Mutating a nanobody against a Sphaerotilaceae sigma 54 modulation/S30EA-like ribosomal protein

Target sequence, possibly a single domain of the protein: MHIEFESRDPATTLLRDTLQQRLRSALRRLAWWVPHARVRLVDDNGPRGGQDKRCQLQLSPRQGPPVVVTAVADDWRTAFERALARAAQGLRRRHARQQDRPLLTGR

Starting nanobody sequence: EVQLVESGGGLVQPGGSLRLSCAASGFNVYESTLSWVRQAPGKGLEWVSYILDGSSYTNYADSVKGRFTISRDNSKNTLYLQMNSLRAEDTASYYCARQGDGFDNSWVWGQGTLVTVSS

The site covers target strands carrying Glu4, His36 to Arg40, Gln56 to Ser60 and Val67 to Thr70, the loop from Pro61 to Pro66, and a helical stretch from Arg86 to Arg94. Residues are numbered sequentially along each chain, not by an antibody scheme. All structures and binding effects here are computed predictions, not experimental measurements. The starting nanobody has no reliably modelled position on the target. Each candidate is built on the best design so far and compared with it.

With Leu52Met/Gln99Val in place, predicted binding is stronger than for the starting nanobody. The complex now takes on a definite arrangement. Met52 in CDR2 lies against target His36, Arg38 and Gln58, and Val99 in CDR3 rests on target Pro66. Flexible methionine plausibly suits an uneven strand surface, and valine a nonpolar proline ring, but their contributions cannot be separated. Both mutations are carried forward.

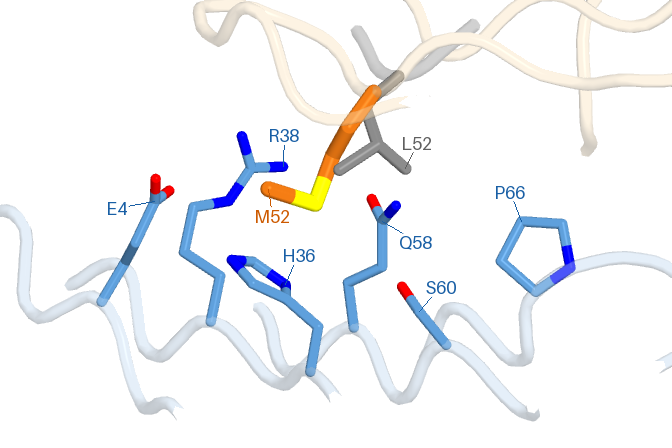
Leu52Met near target His36, Arg38 and Gln58, with the old side chain gray, the new one orange and target residues blue. These views use one predicted model apiece and draw its polar contacts as dashes; the text follows the consensus of the predictions, so the two can differ.

Under Ser35Asn, the interface is expected to become neither stronger nor weaker. Ser35 in CDR1 has no consistent contact with the target, and asparagine only grazes target Pro65 and Pro66, whose rings offer an amide little. The backbones of framework Tyr60 and Asp62 gain hydrogen bonds to target Gln63, without evident benefit. Ser35 stays.

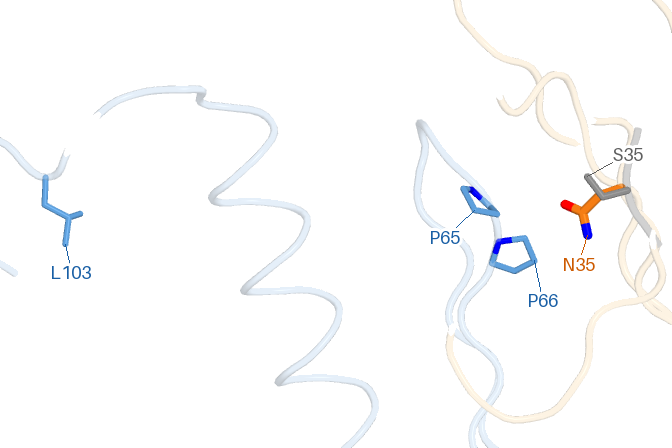
Ser35Asn beside target Pro65 and Pro66.

Introduce Asp53Ser and the prediction is an improvement in binding. Asp53 in CDR2 forms salt bridges with target Arg38 and Arg40. Serine gives these up, keeps the backbone hydrogen bond to Arg38, and adds hydrogen bonds to target Gln56 and Gln58. Meanwhile the nanobody's Glu31 takes over the pairing with Arg40, and its Gly54 backbone bonds to Arg38. A small hydroxyl side chain seems to fit these strands better than a carboxylate. Ser53 is carried forward.

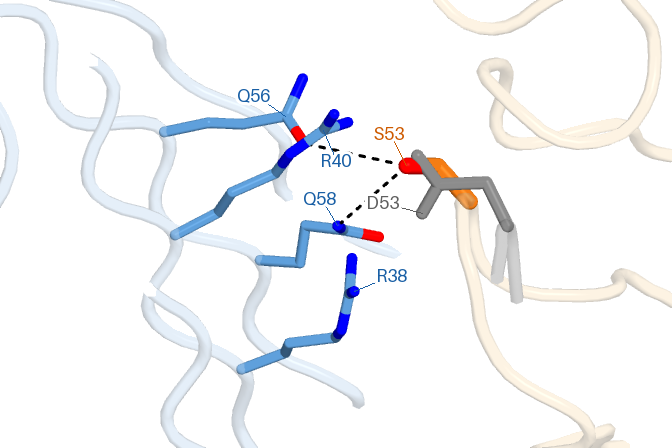
Asp53Ser among target Arg38, Arg40, Gln56 and Gln58.

With Gly54Ala/Asp101Glu in place, modelled binding is weaker than for the best design so far. Ala54 retains glycine's backbone bond to target Arg38. In CDR3, Asp101 lies along target Val68, Val69 and Thr70 and bonds to Thr70, including backbone to backbone, whereas glutamate keeps just a hydrogen bond to Thr70. The nanobody's Phe103 also leaves target Thr70 and Val72. The contacts point toward position 101, though the pair cannot settle that. Neither mutation is kept.

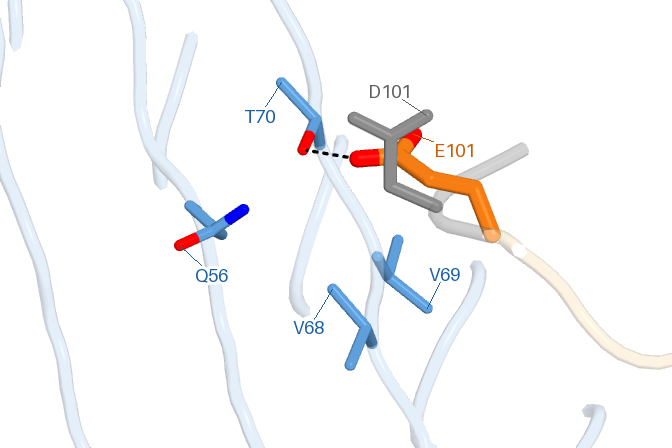
Asp101Glu beside target Val68, Val69 and Thr70.

Under Tyr50Arg/Asn59Phe, the predicted interface becomes much weaker, and the nanobody no longer has a dependable placement. Both positions are in CDR2. Tyr50 hydrogen-bonds to target Ser60 and covers Pro65 and Pro66, while Asn59 bonds to the backbone of target Pro61. Arginine would bring a charge to the prolines, and phenylalanine cannot replace the amide's bond. Either could be responsible, and both are dropped.

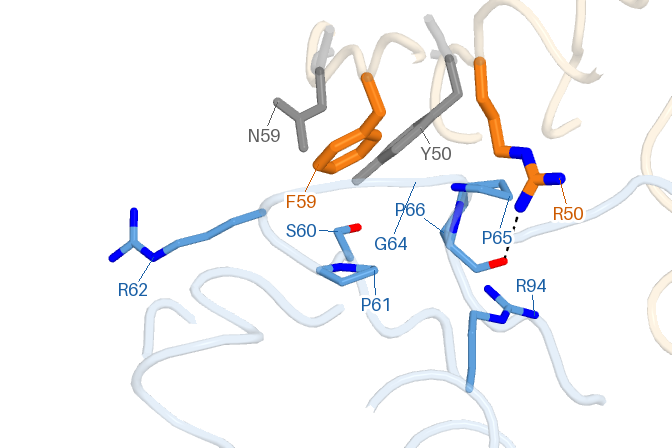
Tyr50Arg/Asn59Phe by the target stretch from Ser60 to Pro66.

Introduce Tyr50Arg/Tyr57Phe and the computed result is a steep decline in binding, again without a settled complex. Tyr57 in CDR2 rests against target His36 and Ser60, and phenylalanine removes only its hydroxyl. Arg50, shared with the previous candidate, is the likelier cause, perhaps because a positive charge suits neither the prolines nor this arginine-rich target. It is not tested alone, however. Both tyrosines stay.

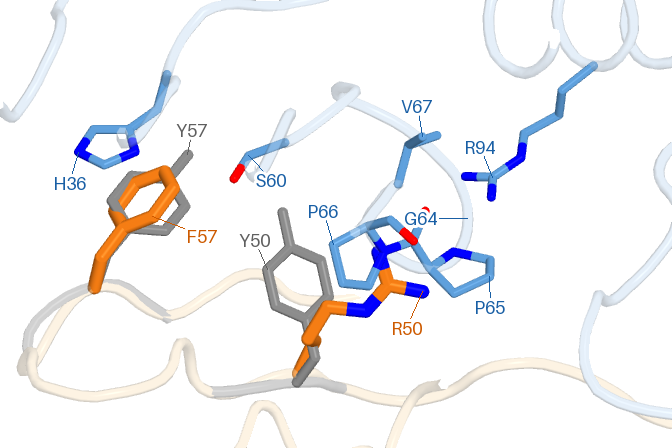
Tyr50Arg/Tyr57Phe laid onto the earlier design's pose, near target His36, Ser60, Pro65 and Pro66.

With Met52Leu/Asp101Glu in place, predicted binding is about the same as for the best design so far. Leu52 keeps methionine's contact with target Gln58 but trades His36 and Arg38 for Pro66. Glu101 touches target Val68 and hydrogen-bonds to Thr70, while the backbone-to-backbone bond with Thr70 gives way to one between the nanobody's Gly102 and target Val68. Gains and losses may cancel, and the pair is not adopted.

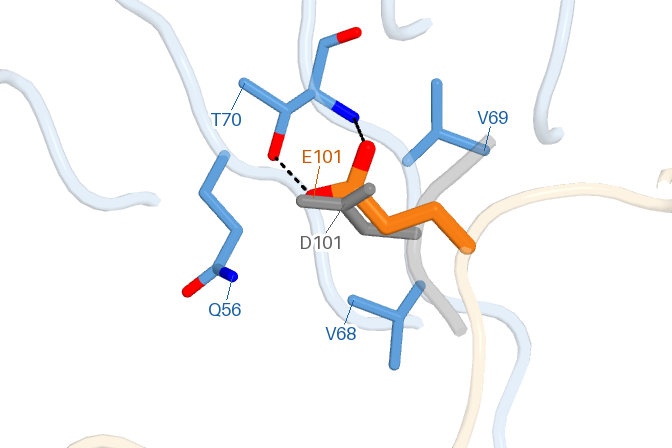
Asp101Glu with target Gln56, Val68, Val69 and Thr70.

Under Asp101Glu alone, the interface is expected to become weaker. Glutamate still reaches target Val69 and Thr70, but the backbone pairing again shifts to nanobody Gly102 and target Val68. Nanobody Val99 loses target Val68, and Phe103 loses target Thr70 and Val72. The same rearrangement appears in every Glu101 candidate, suggesting that the extended carboxylate reseats CDR3. This mutation could account for the decline seen alongside Ala54, and Leu52 may have offset it. Asp101 stays.

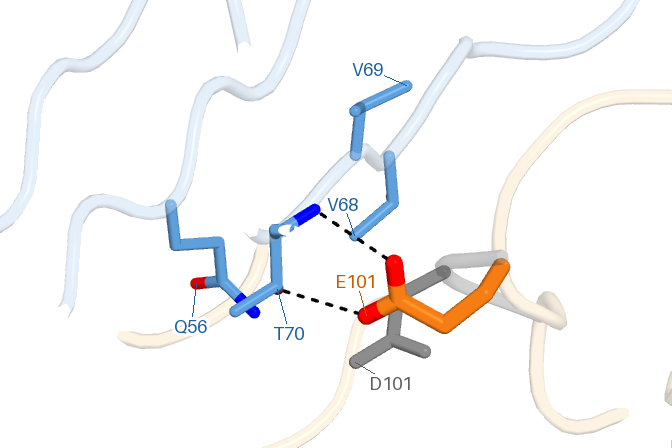
Asp101Glu along the target strand from Val68 to Thr70.

Introduce Glu31Gln and the model gives a decline in binding. Glu31 in CDR1 forms a salt bridge with target Arg40, which the similarly sized but neutral glutamine reduces to a hydrogen bond. New contacts elsewhere, with target Arg62, Gln63 and Pro66, do not compensate. The negative charge appears to be what matters, and Glu31 is retained.

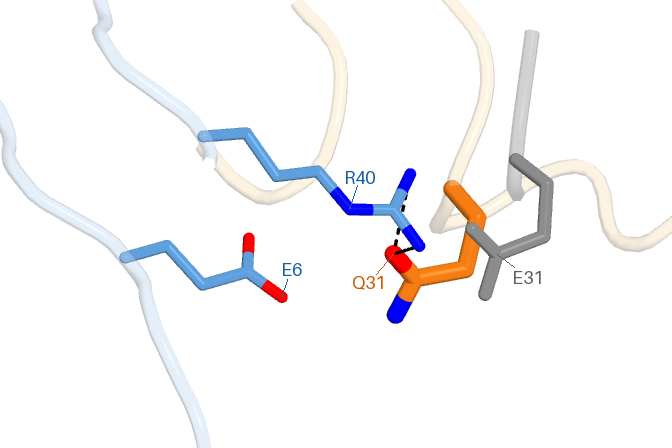
Glu31Gln near target Glu6 and Arg40.

With Tyr50Met in place, predicted binding is far stronger than for the best design so far. Methionine gives up tyrosine's hydrogen bond to target Ser60 and its contact with Pro65, keeping Pro66. Its neighbors gain: nanobody Tyr57 now bonds to Ser60, Thr33 meets Pro66, and Ser55 meets target Arg38, although CDR3 loses some contacts, including Asp101's backbone pairing with target Thr70. A slimmer, uncharged side chain may let the surrounding residues settle against the target, though the contacts do not fully explain so large a gain. Met50 is carried forward.

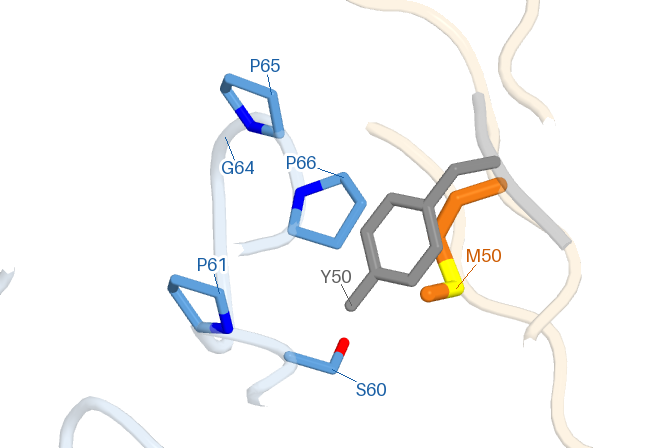
Tyr50Met beside target Ser60, Pro65 and Pro66.

Under Asn59Asp, the modelled interface becomes much weaker, and no trustworthy arrangement of the complex remains. Asn59 by now hydrogen-bonds to target Ser60 and to the backbone of Pro61 and Arg62. Aspartate has nearly the same shape but cannot donate a hydrogen bond, and it would be repelled by backbone carbonyls. The loop probably needs a donor here, which the earlier phenylalanine also lacks. Asn59 stays.

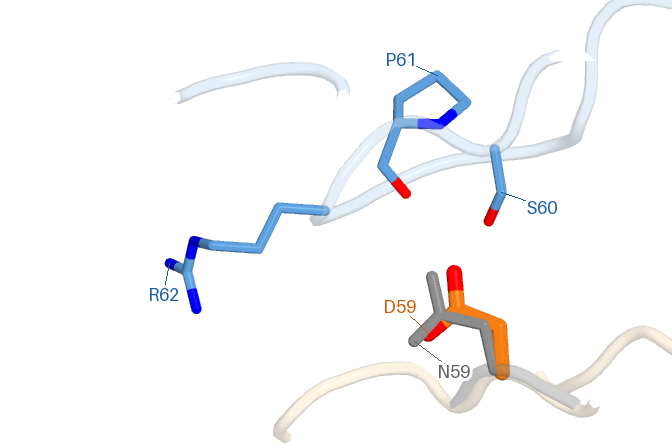
Asn59Asp laid onto the earlier design's pose, near target Ser60, Pro61 and Arg62.

Introduce Ser55Gly and the prediction is a large decline in binding. Ser55 in CDR2 hydrogen-bonds to target Glu4 and leans on Arg38, while glycine makes no lasting contact. The nanobody also loses the bonds from Tyr57 to target Ser60 and from Asn59 to target Arg62, so serine may help steady the whole CDR2 loop. The mutation is dropped.

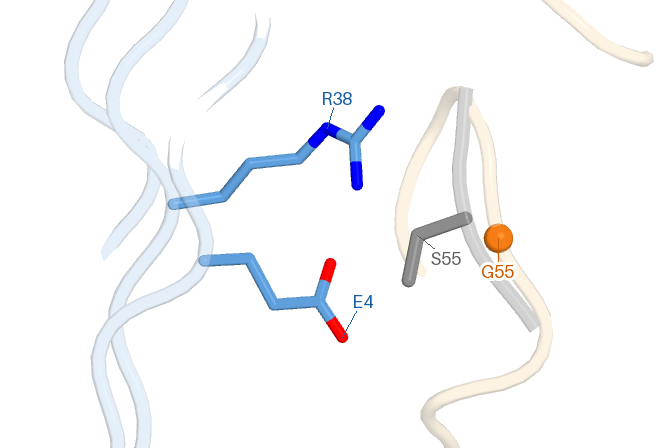
Ser55Gly near target Glu4 and Arg38.

With Ser55Val in place, computed binding is weaker than for the best design so far. Valine touches target Glu4 and Arg38 but cannot hydrogen-bond to the carboxylate, and nanobody Gly54 loses its backbone bond to Arg38. The penalty is smaller than with glycine, suggesting that filling the space helps and the hydroxyl adds something more. Ser55 stays.

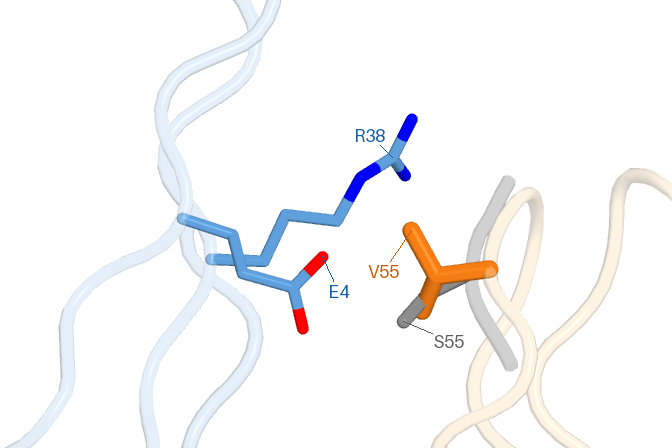
Ser55Val against target Glu4 and Arg38.

Under Ser53Val/Gly100Arg, the interface is predicted to become much weaker. The Ser53 backbone bonds to target Arg38 and Gln58, and valine keeps only the bond to Arg38. Arg100 in CDR3, like glycine, merely brushes target Val68. Nanobody Thr33, Ser55 and Tyr57 each lose contact as well. Branching at position 53 may crowd the strands, but the added positive charge could also contribute. Neither mutation is kept.

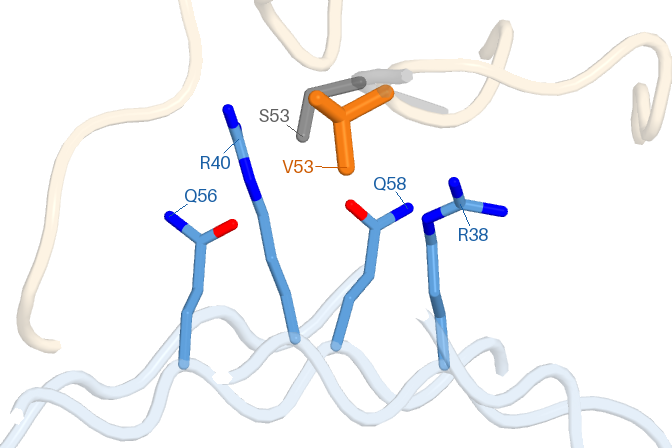
Ser53Val among target Arg38, Arg40, Gln56 and Gln58.

Introduce Asp101Tyr and the model shows no real shift in binding. In the best design so far, Asp101 only rests against target Thr70. Tyrosine keeps that contact, reaches target Val68 and hydrogen-bonds to Gln56, with no net gain. There is evidently room here, so size alone is unlikely to explain the earlier glutamate result. Asp101 stays.

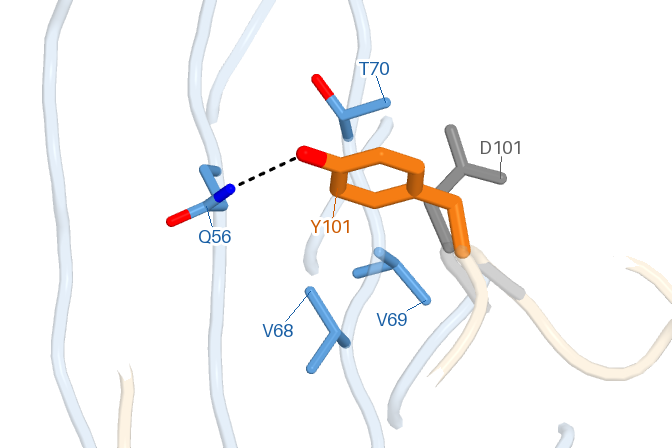
Asp101Tyr near target Gln56, Val68 and Thr70.

With Ser53His in place, predicted binding is far weaker than for the best design so far. Histidine preserves serine's backbone bonds to target Arg38 and Gln58, adds hydrogen bonds to Arg40 and Gln56, and presses against Arg40 and Gln58. These contacts do not explain the decline. The ring may be too bulky, or costly to bury among polar side chains. Ser53 stays.

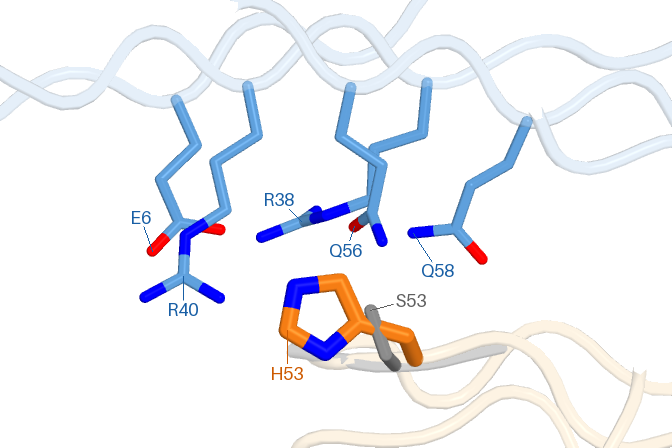
Ser53His among target Arg38, Arg40, Gln56 and Gln58.

Under Glu31Asp, the interface is expected to become neither stronger nor weaker. Glu31 is at this stage only in glancing contact with target Arg40, and so is aspartate. Together with the glutamine result, this suggests that charge matters more than length at this position. Glu31 is retained.

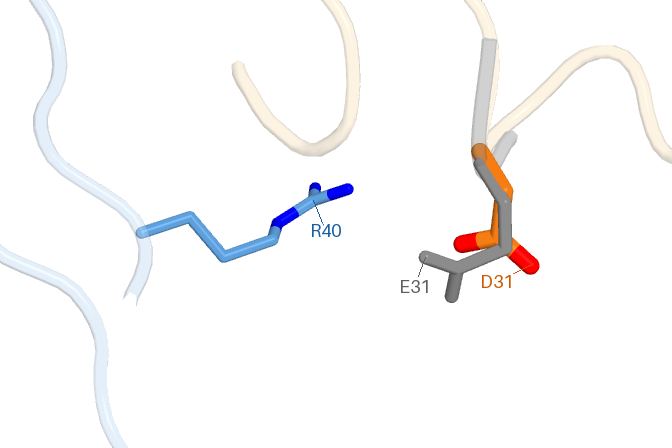
Glu31Asp near target Arg40.

Introduce Thr33Val/Gly102Glu and the prediction is an improvement in binding. In CDR1, Val33 replaces threonine's hydrogen bond to target Gln58 with a nonpolar contact and stays against Pro66 and Val68. In CDR3, Glu102 keeps glycine's backbone pairing with target Val68, lies against Val67 and forms a salt bridge with Arg94. Nanobody Phe103 also gains contact with target Val69 and Gln89. Both mutations make chemical sense, but neither is tested alone. Both are carried forward.

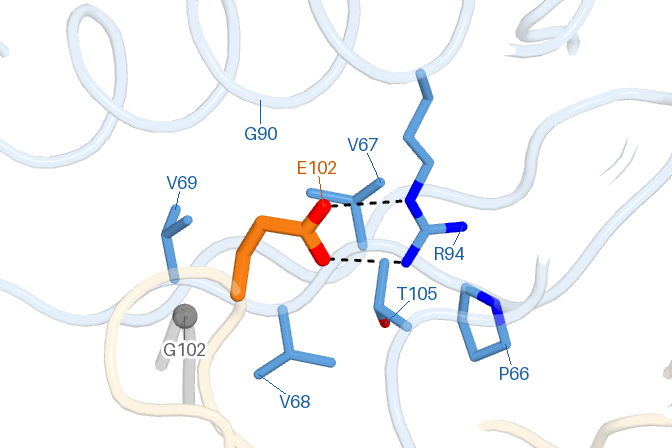
Gly102Glu near target Val67, Val68 and Arg94.

That candidate is the best design overall. It carries Thr33Val/Tyr50Met/Leu52Met/Asp53Ser/Gln99Val/Gly102Glu, has a confidently modelled interface, and is predicted to bind far more strongly than the starting nanobody.

Final nanobody sequence: EVQLVESGGGLVQPGGSLRLSCAASGFNVYESVLSWVRQAPGKGLEWVSMIMSGSSYTNYADSVKGRFTISRDNSKNTLYLQMNSLRAEDTASYYCARVGDEFDNSWVWGQGTLVTVSS

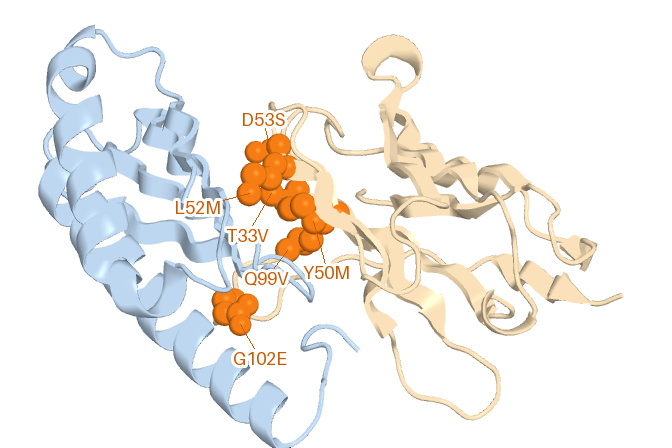
The final complex, with the target pale blue, the nanobody pale orange and side chains that differ from the start as orange spheres.

For this target, the predictions favor uncharged, largely nonpolar side chains over its Pro65, Pro66 and Val68, supplied by nanobody Val33, Trp47, Met50, Val99 and Trp107. Methionine at position 50 has the clearest individual support. Nearby, nanobody Met52 and Tyr57 cover target His36, and Phe103 lies between target Val69 and the helix.

Around that patch they favor compact polar side chains: nanobody Ser53 at target Arg38 and Gln58, Ser55 at target Glu4, and the hydrogen-bond donor Asn59 at the target stretch from Ser60 to Arg62. Acidic residues meet the outlying arginines, with nanobody Glu31, Asp101 and Glu102 pairing with target Arg40, Arg86 and Arg94, respectively. Of these, the charge at 31 has direct support, while 101 tolerated tyrosine before its salt bridge appeared.

The predictions disfavor bulk or a carboxylate at nanobody position 53, removing the hydroxyl at 55, aspartate at 59, neutralizing 31 and glutamate alone at 101. Added arginines also look unpromising, although they are only tried in pairs of mutations. Extra contacts do not by themselves signal stronger predicted binding, and some of the gains come from smaller side chains that appear to let their neighbors reach the target.